Designing a minibinder against a response regulator

The target is a response regulator from Saccharicrinis aurantiacus.

Target sequence: MNNSIGILYVDDEPINLQLFKINLGNKYNIFTANSGSNALEVLAQFKKQINVIVSDFRMPKMNGIELINTAKLKYPSINCYMLTGFDTNKEIDEAIDKGTLNKCFRKPFNMVEIDYEMKAIGGSV

Starting binder sequence: SKELRRALRRAQREIWQEFLKEVKEILKKKNKTEEDKEEVVKKNKKLDDKISKADKEYEEIEKNQ

Predicted starting complex, target first:
Amino acid sequence: MNNSIGILYVDDEPINLQLFKINLGNKYNIFTANSGSNALEVLAQFKKQINVIVSDFRMPKMNGIELINTAKLKYPSINCYMLTGFDTNKEIDEAIDKGTLNKCFRKPFNMVEIDYEMKAIGGSV
Amino acid sequence: SKELRRALRRAQREIWQEFLKEVKEILKKKNKTEEDKEEVVKKNKKLDDKISKADKEYEEIEKNQ
């Protein structure tokens, strides 16, 4: 637990926050936020513990791409992922091409794929 | 093909909505048991396996075109 990767999951739907915690909380140190602005507050408070942002795309006021762009400006080495189940979209594709996003995961999320990405972030371990 | 991709995404959306219906009562509980949490994880894995199989089948169809 103490050597676990810290993941900030951002989604404006409470049910999705609970799903993420239930599925991944035994393996990873999970932080949650219910908006882009709340995510930036959580990130500022726990920056030494949070290694990864995983964000839903469609959120009111600040979408997931806007959040990730803002976070990358302040924390350039943070690893960023999108979690969306329904739509590909040009903004997401462009962010992957630029390297702003490492990857887009789908809903329901694939634990093997997520575990693979988190191990790559934790270094060679 | 564009129409096959759209149909696949529509199916994925329907699968996700059905999953939410199946787990909604568990997710609303204030005091979830470990069995409740294990059921959610199991249902997520079952749907993930189903979508992964469909994605592989889609990739084979595109490869043959």
């Amino acid at each position: 637990m103490n050597n676990s990767i810290g993941i900030l999951y951002v989604d404006d739907e409470p049910i999705n926050l609970q799903l993420f915690k239930i599925n991944l909380g035994n393996k990873y140190n999970i932080f949650t936020a219910n908006s882009g602005s709340n995510a930036l507050e959580v990130l500022a408070q726990f920056k030494k513990q949070i290694n990864v942002i995983v964000s839903d795309f469609r959120m009111p006021k600040m979408n997931g791409i806007e959040l990730i762009n803002t976070a990358k400006l302040k924390y350039p080495s943070i690893n960023c992922y999108m979690l969306t189940g329904f739509d590909t979209n040009k903004e997401i594709d462009e962010a992957i091409d630029k390297g702003t996003l490492n990857k887009c995961f789908r809903k329901p999320f694939n634990m093997v794929e997520i575990d693979y990405e988190m191990k790559a972030i934790g270094g060679s371990v | 093909s564009k129409e096959l991709r759209r149909a696949l995404r529509r199916a994925q959306r329907e699968i996700w909505q059905e999953f939410l219906k199946e787990v909604k009562e568990i997710l609303k509980k204030k005091n979830k048991t470990e069995e409740d949490k294990e059921e959610v994880v199991k249902k997520n894995k079952k749907l993930d396996d189903k979508i992964s199989k469909a994605d592989k089948e889609y990739e084979e169809i595109e490869k043959n075109q």

All structures here are computed, so every effect on binding is a prediction rather than a measurement.

What happens if the binder's Leu27, a first-helix residue that rests against the target's Ile15 and Leu19 and makes a backbone hydrogen bond with Gln18, becomes Ile? The mutation is predicted to be harmless, and the starting design remains the incumbent, the best so far. Ile27 loses the hydrogen bond but touches all three residues, so a similar hydrophobic side chain apparently serves as well.

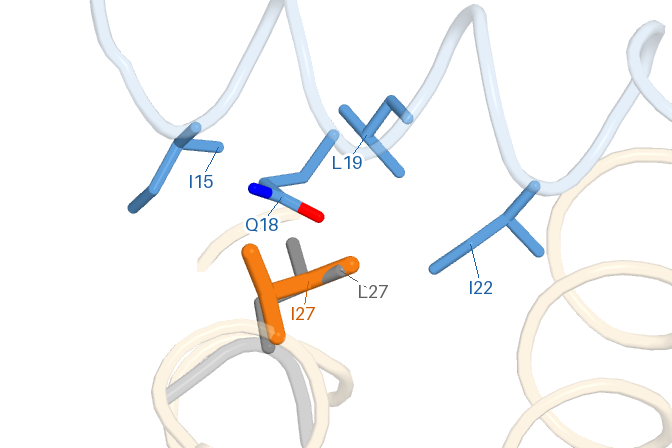
Leu27 to Ile beside the target's Ile15, Gln18, Leu19 and Ile22, with the old side chain gray, the new one orange and target residues blue. Each close-up shows one of several predicted models, with close polar atoms joined by dashes; the description keeps to bonds found in a majority of the models.

Can the same Leu27, lying against that target helix, be changed to Tyr? This is predicted to be harmful, and Leu stays. No reliable bound arrangement emerges; a long, rigid ring may not fit where a compact aliphatic group does.

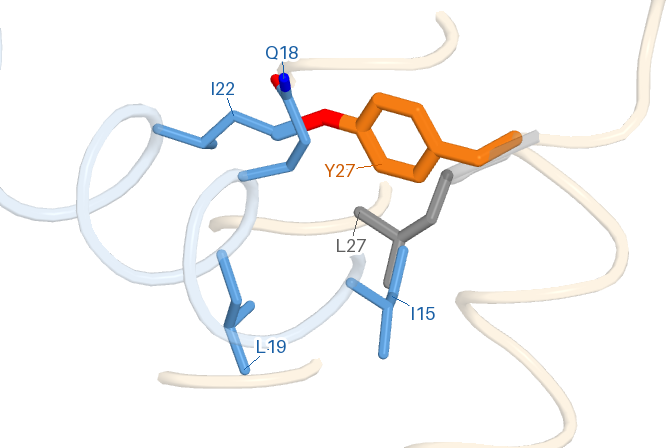
Leu27 to Tyr near the target's Ile15, Gln18, Leu19 and Ile22.

Asp55, in the binder's second helix, forms a salt bridge with Arg106 on a target strand. What does Asp55 to Trp do? The prediction is a harmless change, which is not kept. Trp55 finds no lasting contact, suggesting that the salt bridge contributes little.

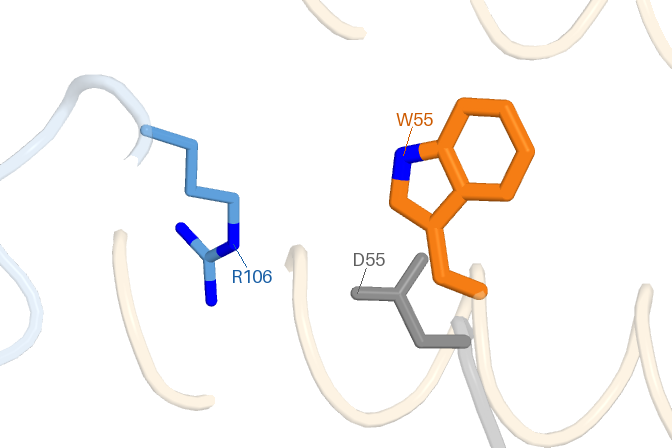
Asp55 to Trp with the target's Arg106.

How about Arg9 to Trp, where the binder's first helix only grazes the target's Phe86? It is predicted to make no real difference, so the incumbent stands. Trp9 lies against Phe86 and Asp87 and hydrogen bonds to the Phe86 backbone. However, the binder's Trp16 loses Lys107 and its Asp48 loses Arg106 and Asn110, so gains and losses may cancel.

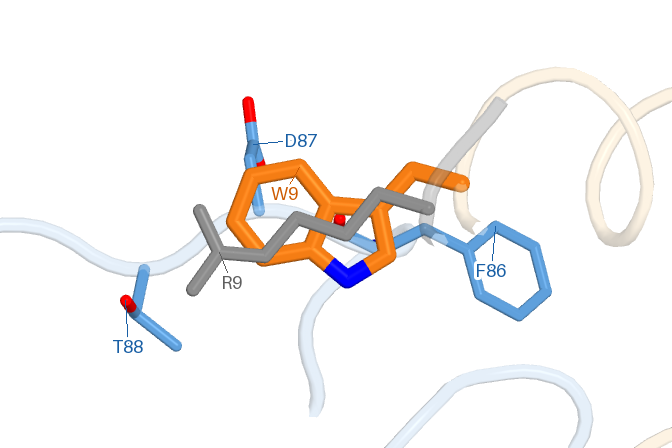
Arg9 to Trp near the target's Phe86, Asp87 and Thr88.

In the binder's second helix, Val40 touches the target's Ile22, while Asn44 touches Asn23 and hydrogen bonds to the Phe109 backbone. What follows from combining Val40 to Leu with Asn44 to Val? The pair is predicted to be harmless and is not adopted. Leu40 still meets Ile22, and Val44 sits against Asn23 and Phe109 without the hydrogen bond. Other contacts shift too, in what looks like an even trade.

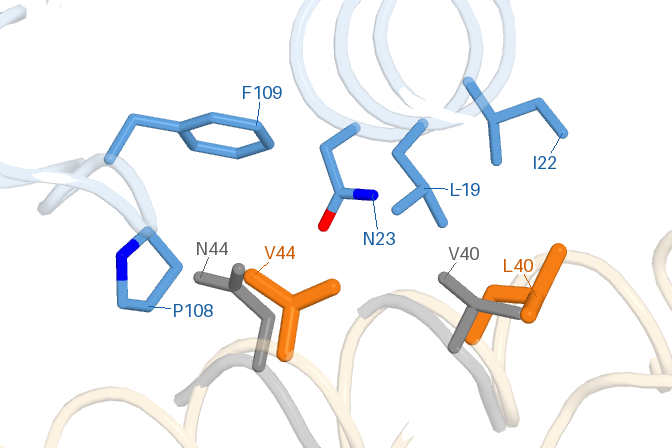
Val40 to Leu and Asn44 to Val among the target's Leu19, Ile22, Asn23, Pro108 and Phe109.

Trp16, in the binder's first helix, touches the target's Leu19, Phe86, Lys107 and Pro108. What comes of Trp16 to Gly? The variant is predicted to be very harmful and is dropped. The complex can no longer be modelled with confidence. Gly removes a broad hydrophobic surface and favors helices poorly, and either could matter.

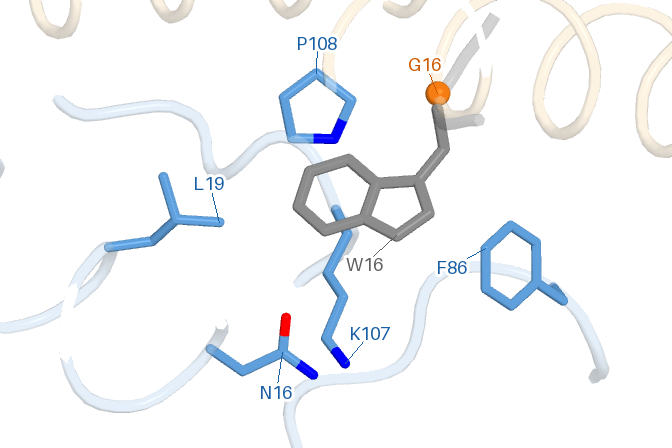
Trp16 to Gly, laid onto the earlier pose, with the target's Leu19, Phe86, Lys107 and Pro108.

What if the binder's Asp55, paired with the target's Arg106, reverses its charge by becoming Arg? This is predicted to be helpful, and the variant becomes the incumbent. Arg55 sits near the like-charged Arg106, the binder's Arg13 and Trp16 both leave Phe86, and Trp16 also leaves Lys107. These contacts do not explain the gain.

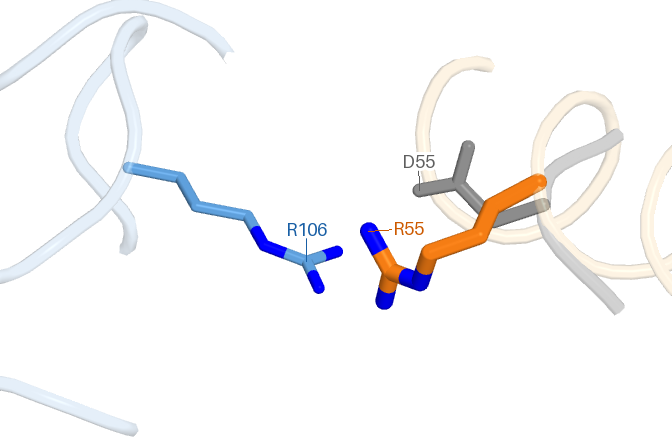
Asp55 to Arg beside the target's Arg106, with the old binder laid onto the new pose.

The binder's Lys37, in the second helix, rests on the target's Ile22, while its Asp48 now just brushes Phe109, Asn110 and Met111. How does Lys37 to Pro fare together with Asp48 to Gln? The predicted effect is very harmful, and neither is kept. No convincing complex forms. Proline's tendency to disrupt helices is a plausible cause, but the two mutations cannot be separated.

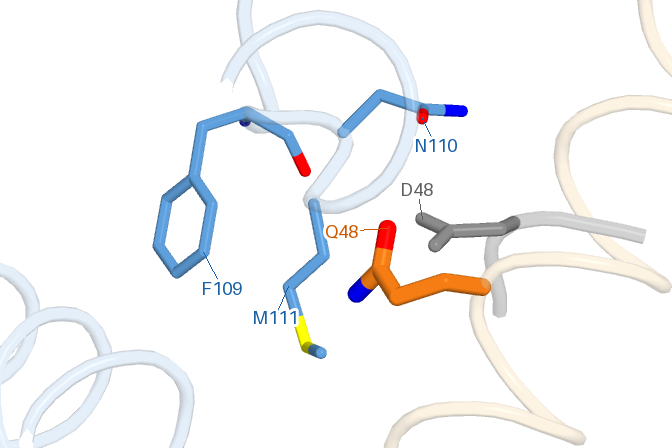
Asp48 to Gln, laid onto the earlier pose, near the target's Phe109, Asn110 and Met111.

With Arg55 present, the binder's Trp16 touches only the target's Leu19. What does Trp16 to Gly do in this setting? It is again predicted to be very harmful, with no dependable pose, so Trp stays. A short list of contacts can apparently understate a residue's importance.

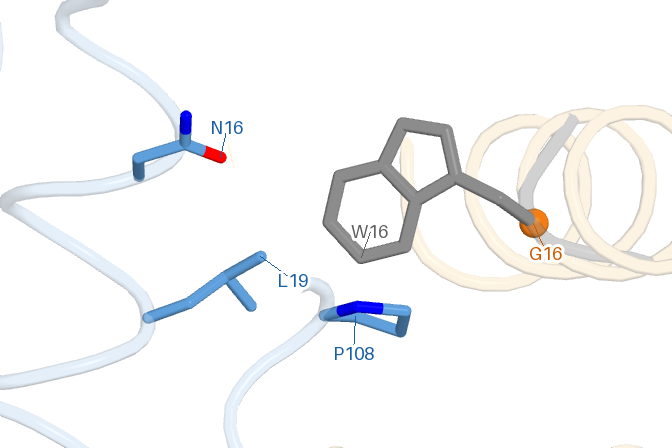
Trp16 to Gly, laid onto the earlier pose, near the target's Asn16, Leu19 and Pro108.

Would Trp16 to Leu, which keeps a hydrophobic binder side chain facing the target's Leu19, behave differently? This too is predicted to be very harmful and is discarded. The binder's placement is again uncertain. Since Leu suits helices well, the size and flat shape of Trp probably matter beyond helix stability.

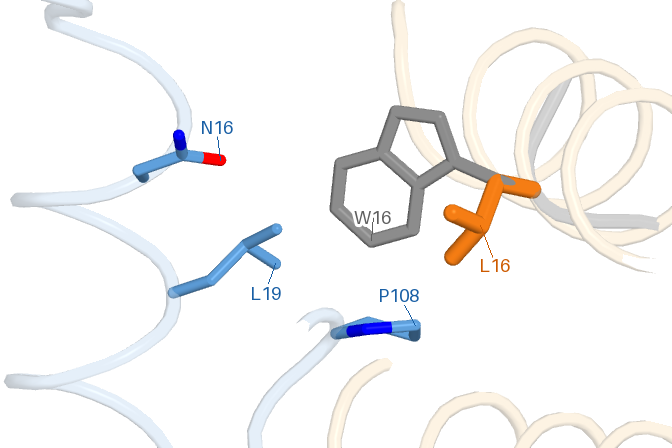
Trp16 to Leu, laid onto the earlier pose, near the target's Asn16, Leu19 and Pro108.

The binder's first-helix Phe19 leans on the target's Leu19, as its Lys37 does on Ile22. What about Phe19 to His along with Lys37 to Leu? Together they are predicted to be very harmful, leaving the incumbent unchanged. No trustworthy pose results. The more polar His may suit Leu19 poorly, or Lys37 may be hard to replace; this variant cannot tell us which.

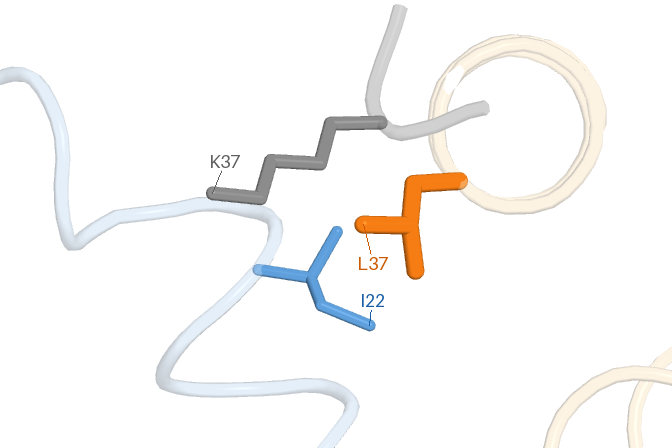
Lys37 to Leu with the target's Ile22.

What does Asp48 to Asn do alone, where the binder only skims the target's Phe109, Asn110 and Met111? It is predicted to be very helpful, giving a new incumbent that also carries Arg55. Asn48 hydrogen bonds to the Phe109 backbone and rests against Asn110, while Arg55 gains a hydrogen bond to the Lys107 backbone. The likely reason is that an amide can donate a hydrogen bond, which charged Asp cannot, and is easier to bury against this loop.

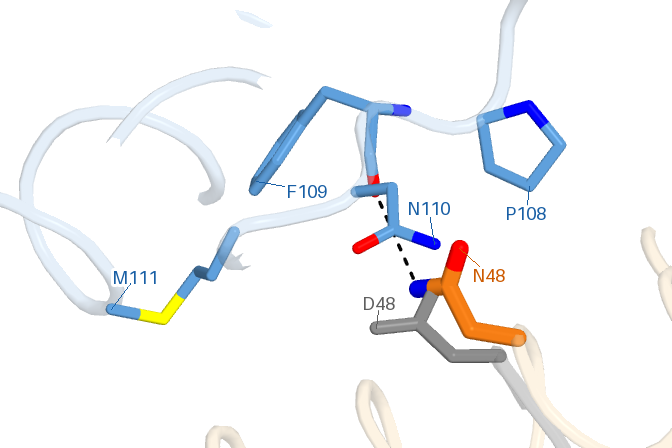
Asp48 to Asn beside the target's Pro108, Phe109, Asn110 and Met111.

Next door in the binder's second helix, Leu47 sits against the target's Pro108. What is the effect of Leu47 to Ile? The swap is predicted to be very harmful, so Leu is retained. Ile47 hardly reaches Pro108, and Arg55 loses its bond to the Lys107 backbone. Branching closer to the main chain probably puts the same atoms in the wrong place for this loop.

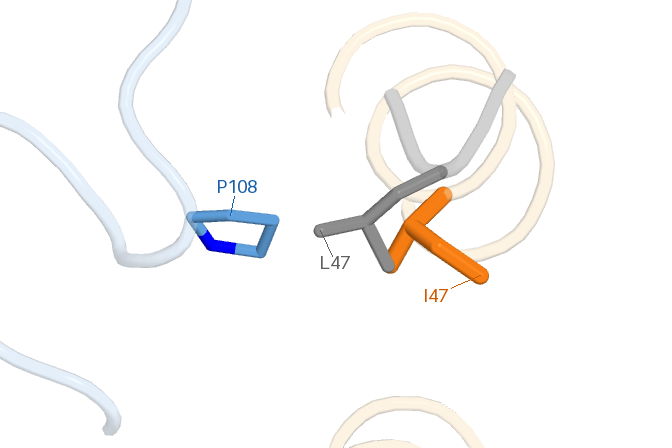
Leu47 to Ile with the target's Pro108.

The binder's Gln12, in the first helix, now touches the target's Phe86, and its Asn44 touches Asn23 and Phe109. How do Gln12 to Glu and Asn44 to Gln fare together? They are predicted to be helpful, and both join the incumbent. Glu12 forms a salt bridge with Arg106. The longer Gln44 keeps both neighbors and hydrogen bonds to Asn23 and the Phe109 backbone. Either mutation, or both, could account for the gain.

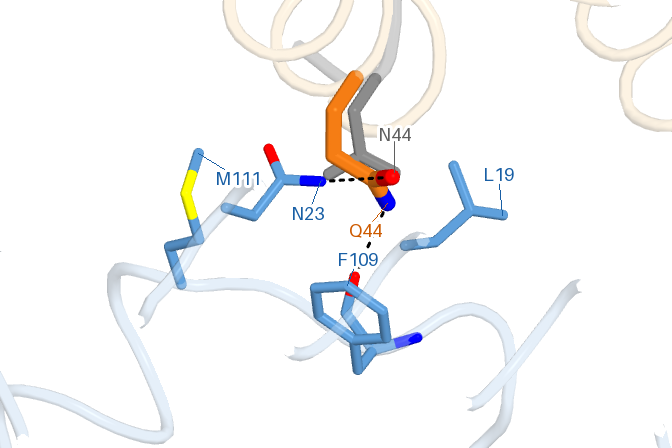
Asn44 to Gln among the target's Leu19, Asn23, Phe109 and Met111.

What if the binder's Val40, which rests on the target's Ile22, becomes Glu? The prediction is very harmful, and Val stays. The variant has no well-defined bound position. Leu was tolerated here alongside Val44, so the trouble is more likely a charge pressed against a hydrophobic patch than extra size.

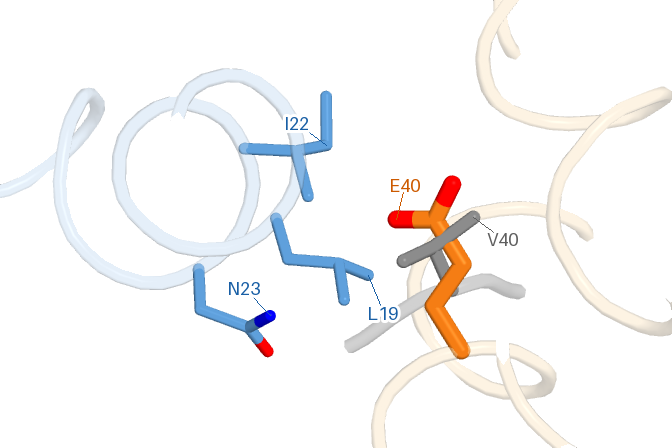
Val40 to Glu near the target's Leu19, Ile22 and Asn23.

By now the binder's Arg9 forms a salt bridge with the target's Asp87. What does Arg9 to Leu change? It is predicted to be harmless, and the incumbent holds. Leu9 makes no persistent contact, but the binder's Arg5 pairs with Asp87 and may compensate. As with Trp earlier, this position seems forgiving.

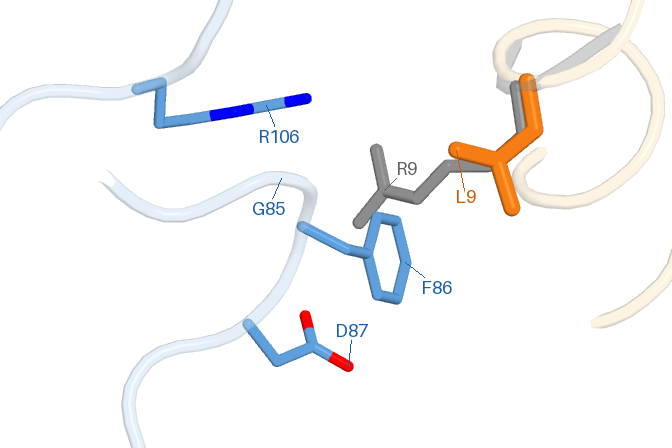
Arg9 to Leu near the target's Gly85, Phe86, Asp87 and Arg106.

How does the binder respond to Leu47 to Val, at its contact with the target's Pro108? This is predicted to be harmful and is not kept. Val47 has no stable hold on the target, and Gln44 loses its packing against Asn23 and its bond to the Phe109 backbone. Like Ile, Val branches early and seems to lack Leu's reach, though the contacts do not explain why Ile costs more.

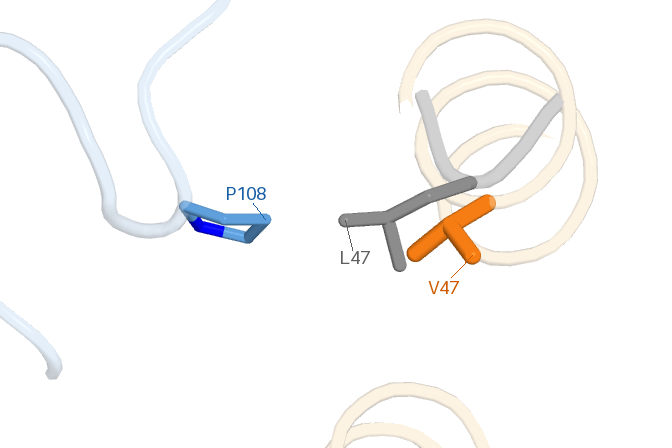
Leu47 to Val with the target's Pro108.

And what of the binder's Phe19 to Leu, where the ring lies against the target's Leu19? The change is predicted to be very harmful, so Phe remains. The new side chain makes no consistent contact, and Arg55 gives up its packing on Arg106 and its bond to Lys107 while pairing with the target's Glu113. The ring may fill a space that helps seat the whole binder.

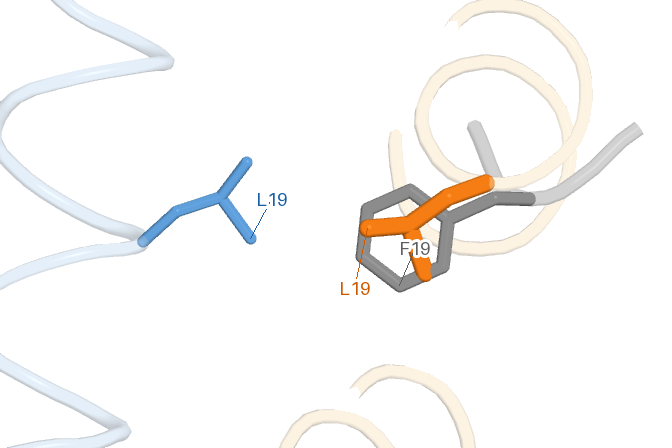
The binder's Phe19 to Leu beside the target's Leu19.

The best design overall carries Gln12 to Glu, Asn44 to Gln, Asp48 to Asn and Asp55 to Arg. It is predicted to be a large improvement on the start, with a confidently modelled interface.

Final binder sequence: SKELRRALRRAEREIWQEFLKEVKEILKKKNKTEEDKEEVVKKQKKLNDKISKARKEYEEIEKNQ

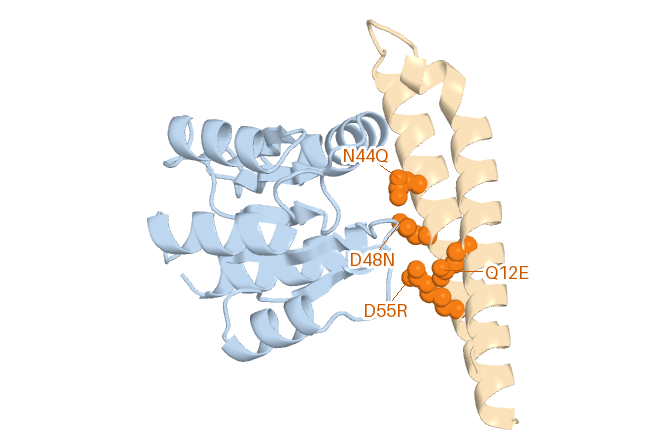
The final complex, with the target pale blue, the binder pale orange and the side chains that differ from the start as orange spheres.

So what does this target want? The predictions favor hydrophobic cover for its Leu19, Ile22 and Pro108, supplied by the binder's aromatic Trp16 and Phe19, Leu at 47, Leu or Ile at 27 and a nonpolar residue at 40. They also favor neutral amides that bond to the target's Phe109 backbone: clearly Asn48, and possibly Gln44, which arrived together with Glu12 and its salt bridge to Arg106. Arg is preferred at binder position 55 despite the nearby positive charge, while position 9 tolerates variety.

The same predictions argue against shrinking the binder's Trp16 or Phe19, and against Ile or Val at 47, Tyr at 27, Glu at 40 and Asp at 48. Lys37 is best left alone, although it was only replaced alongside other mutations.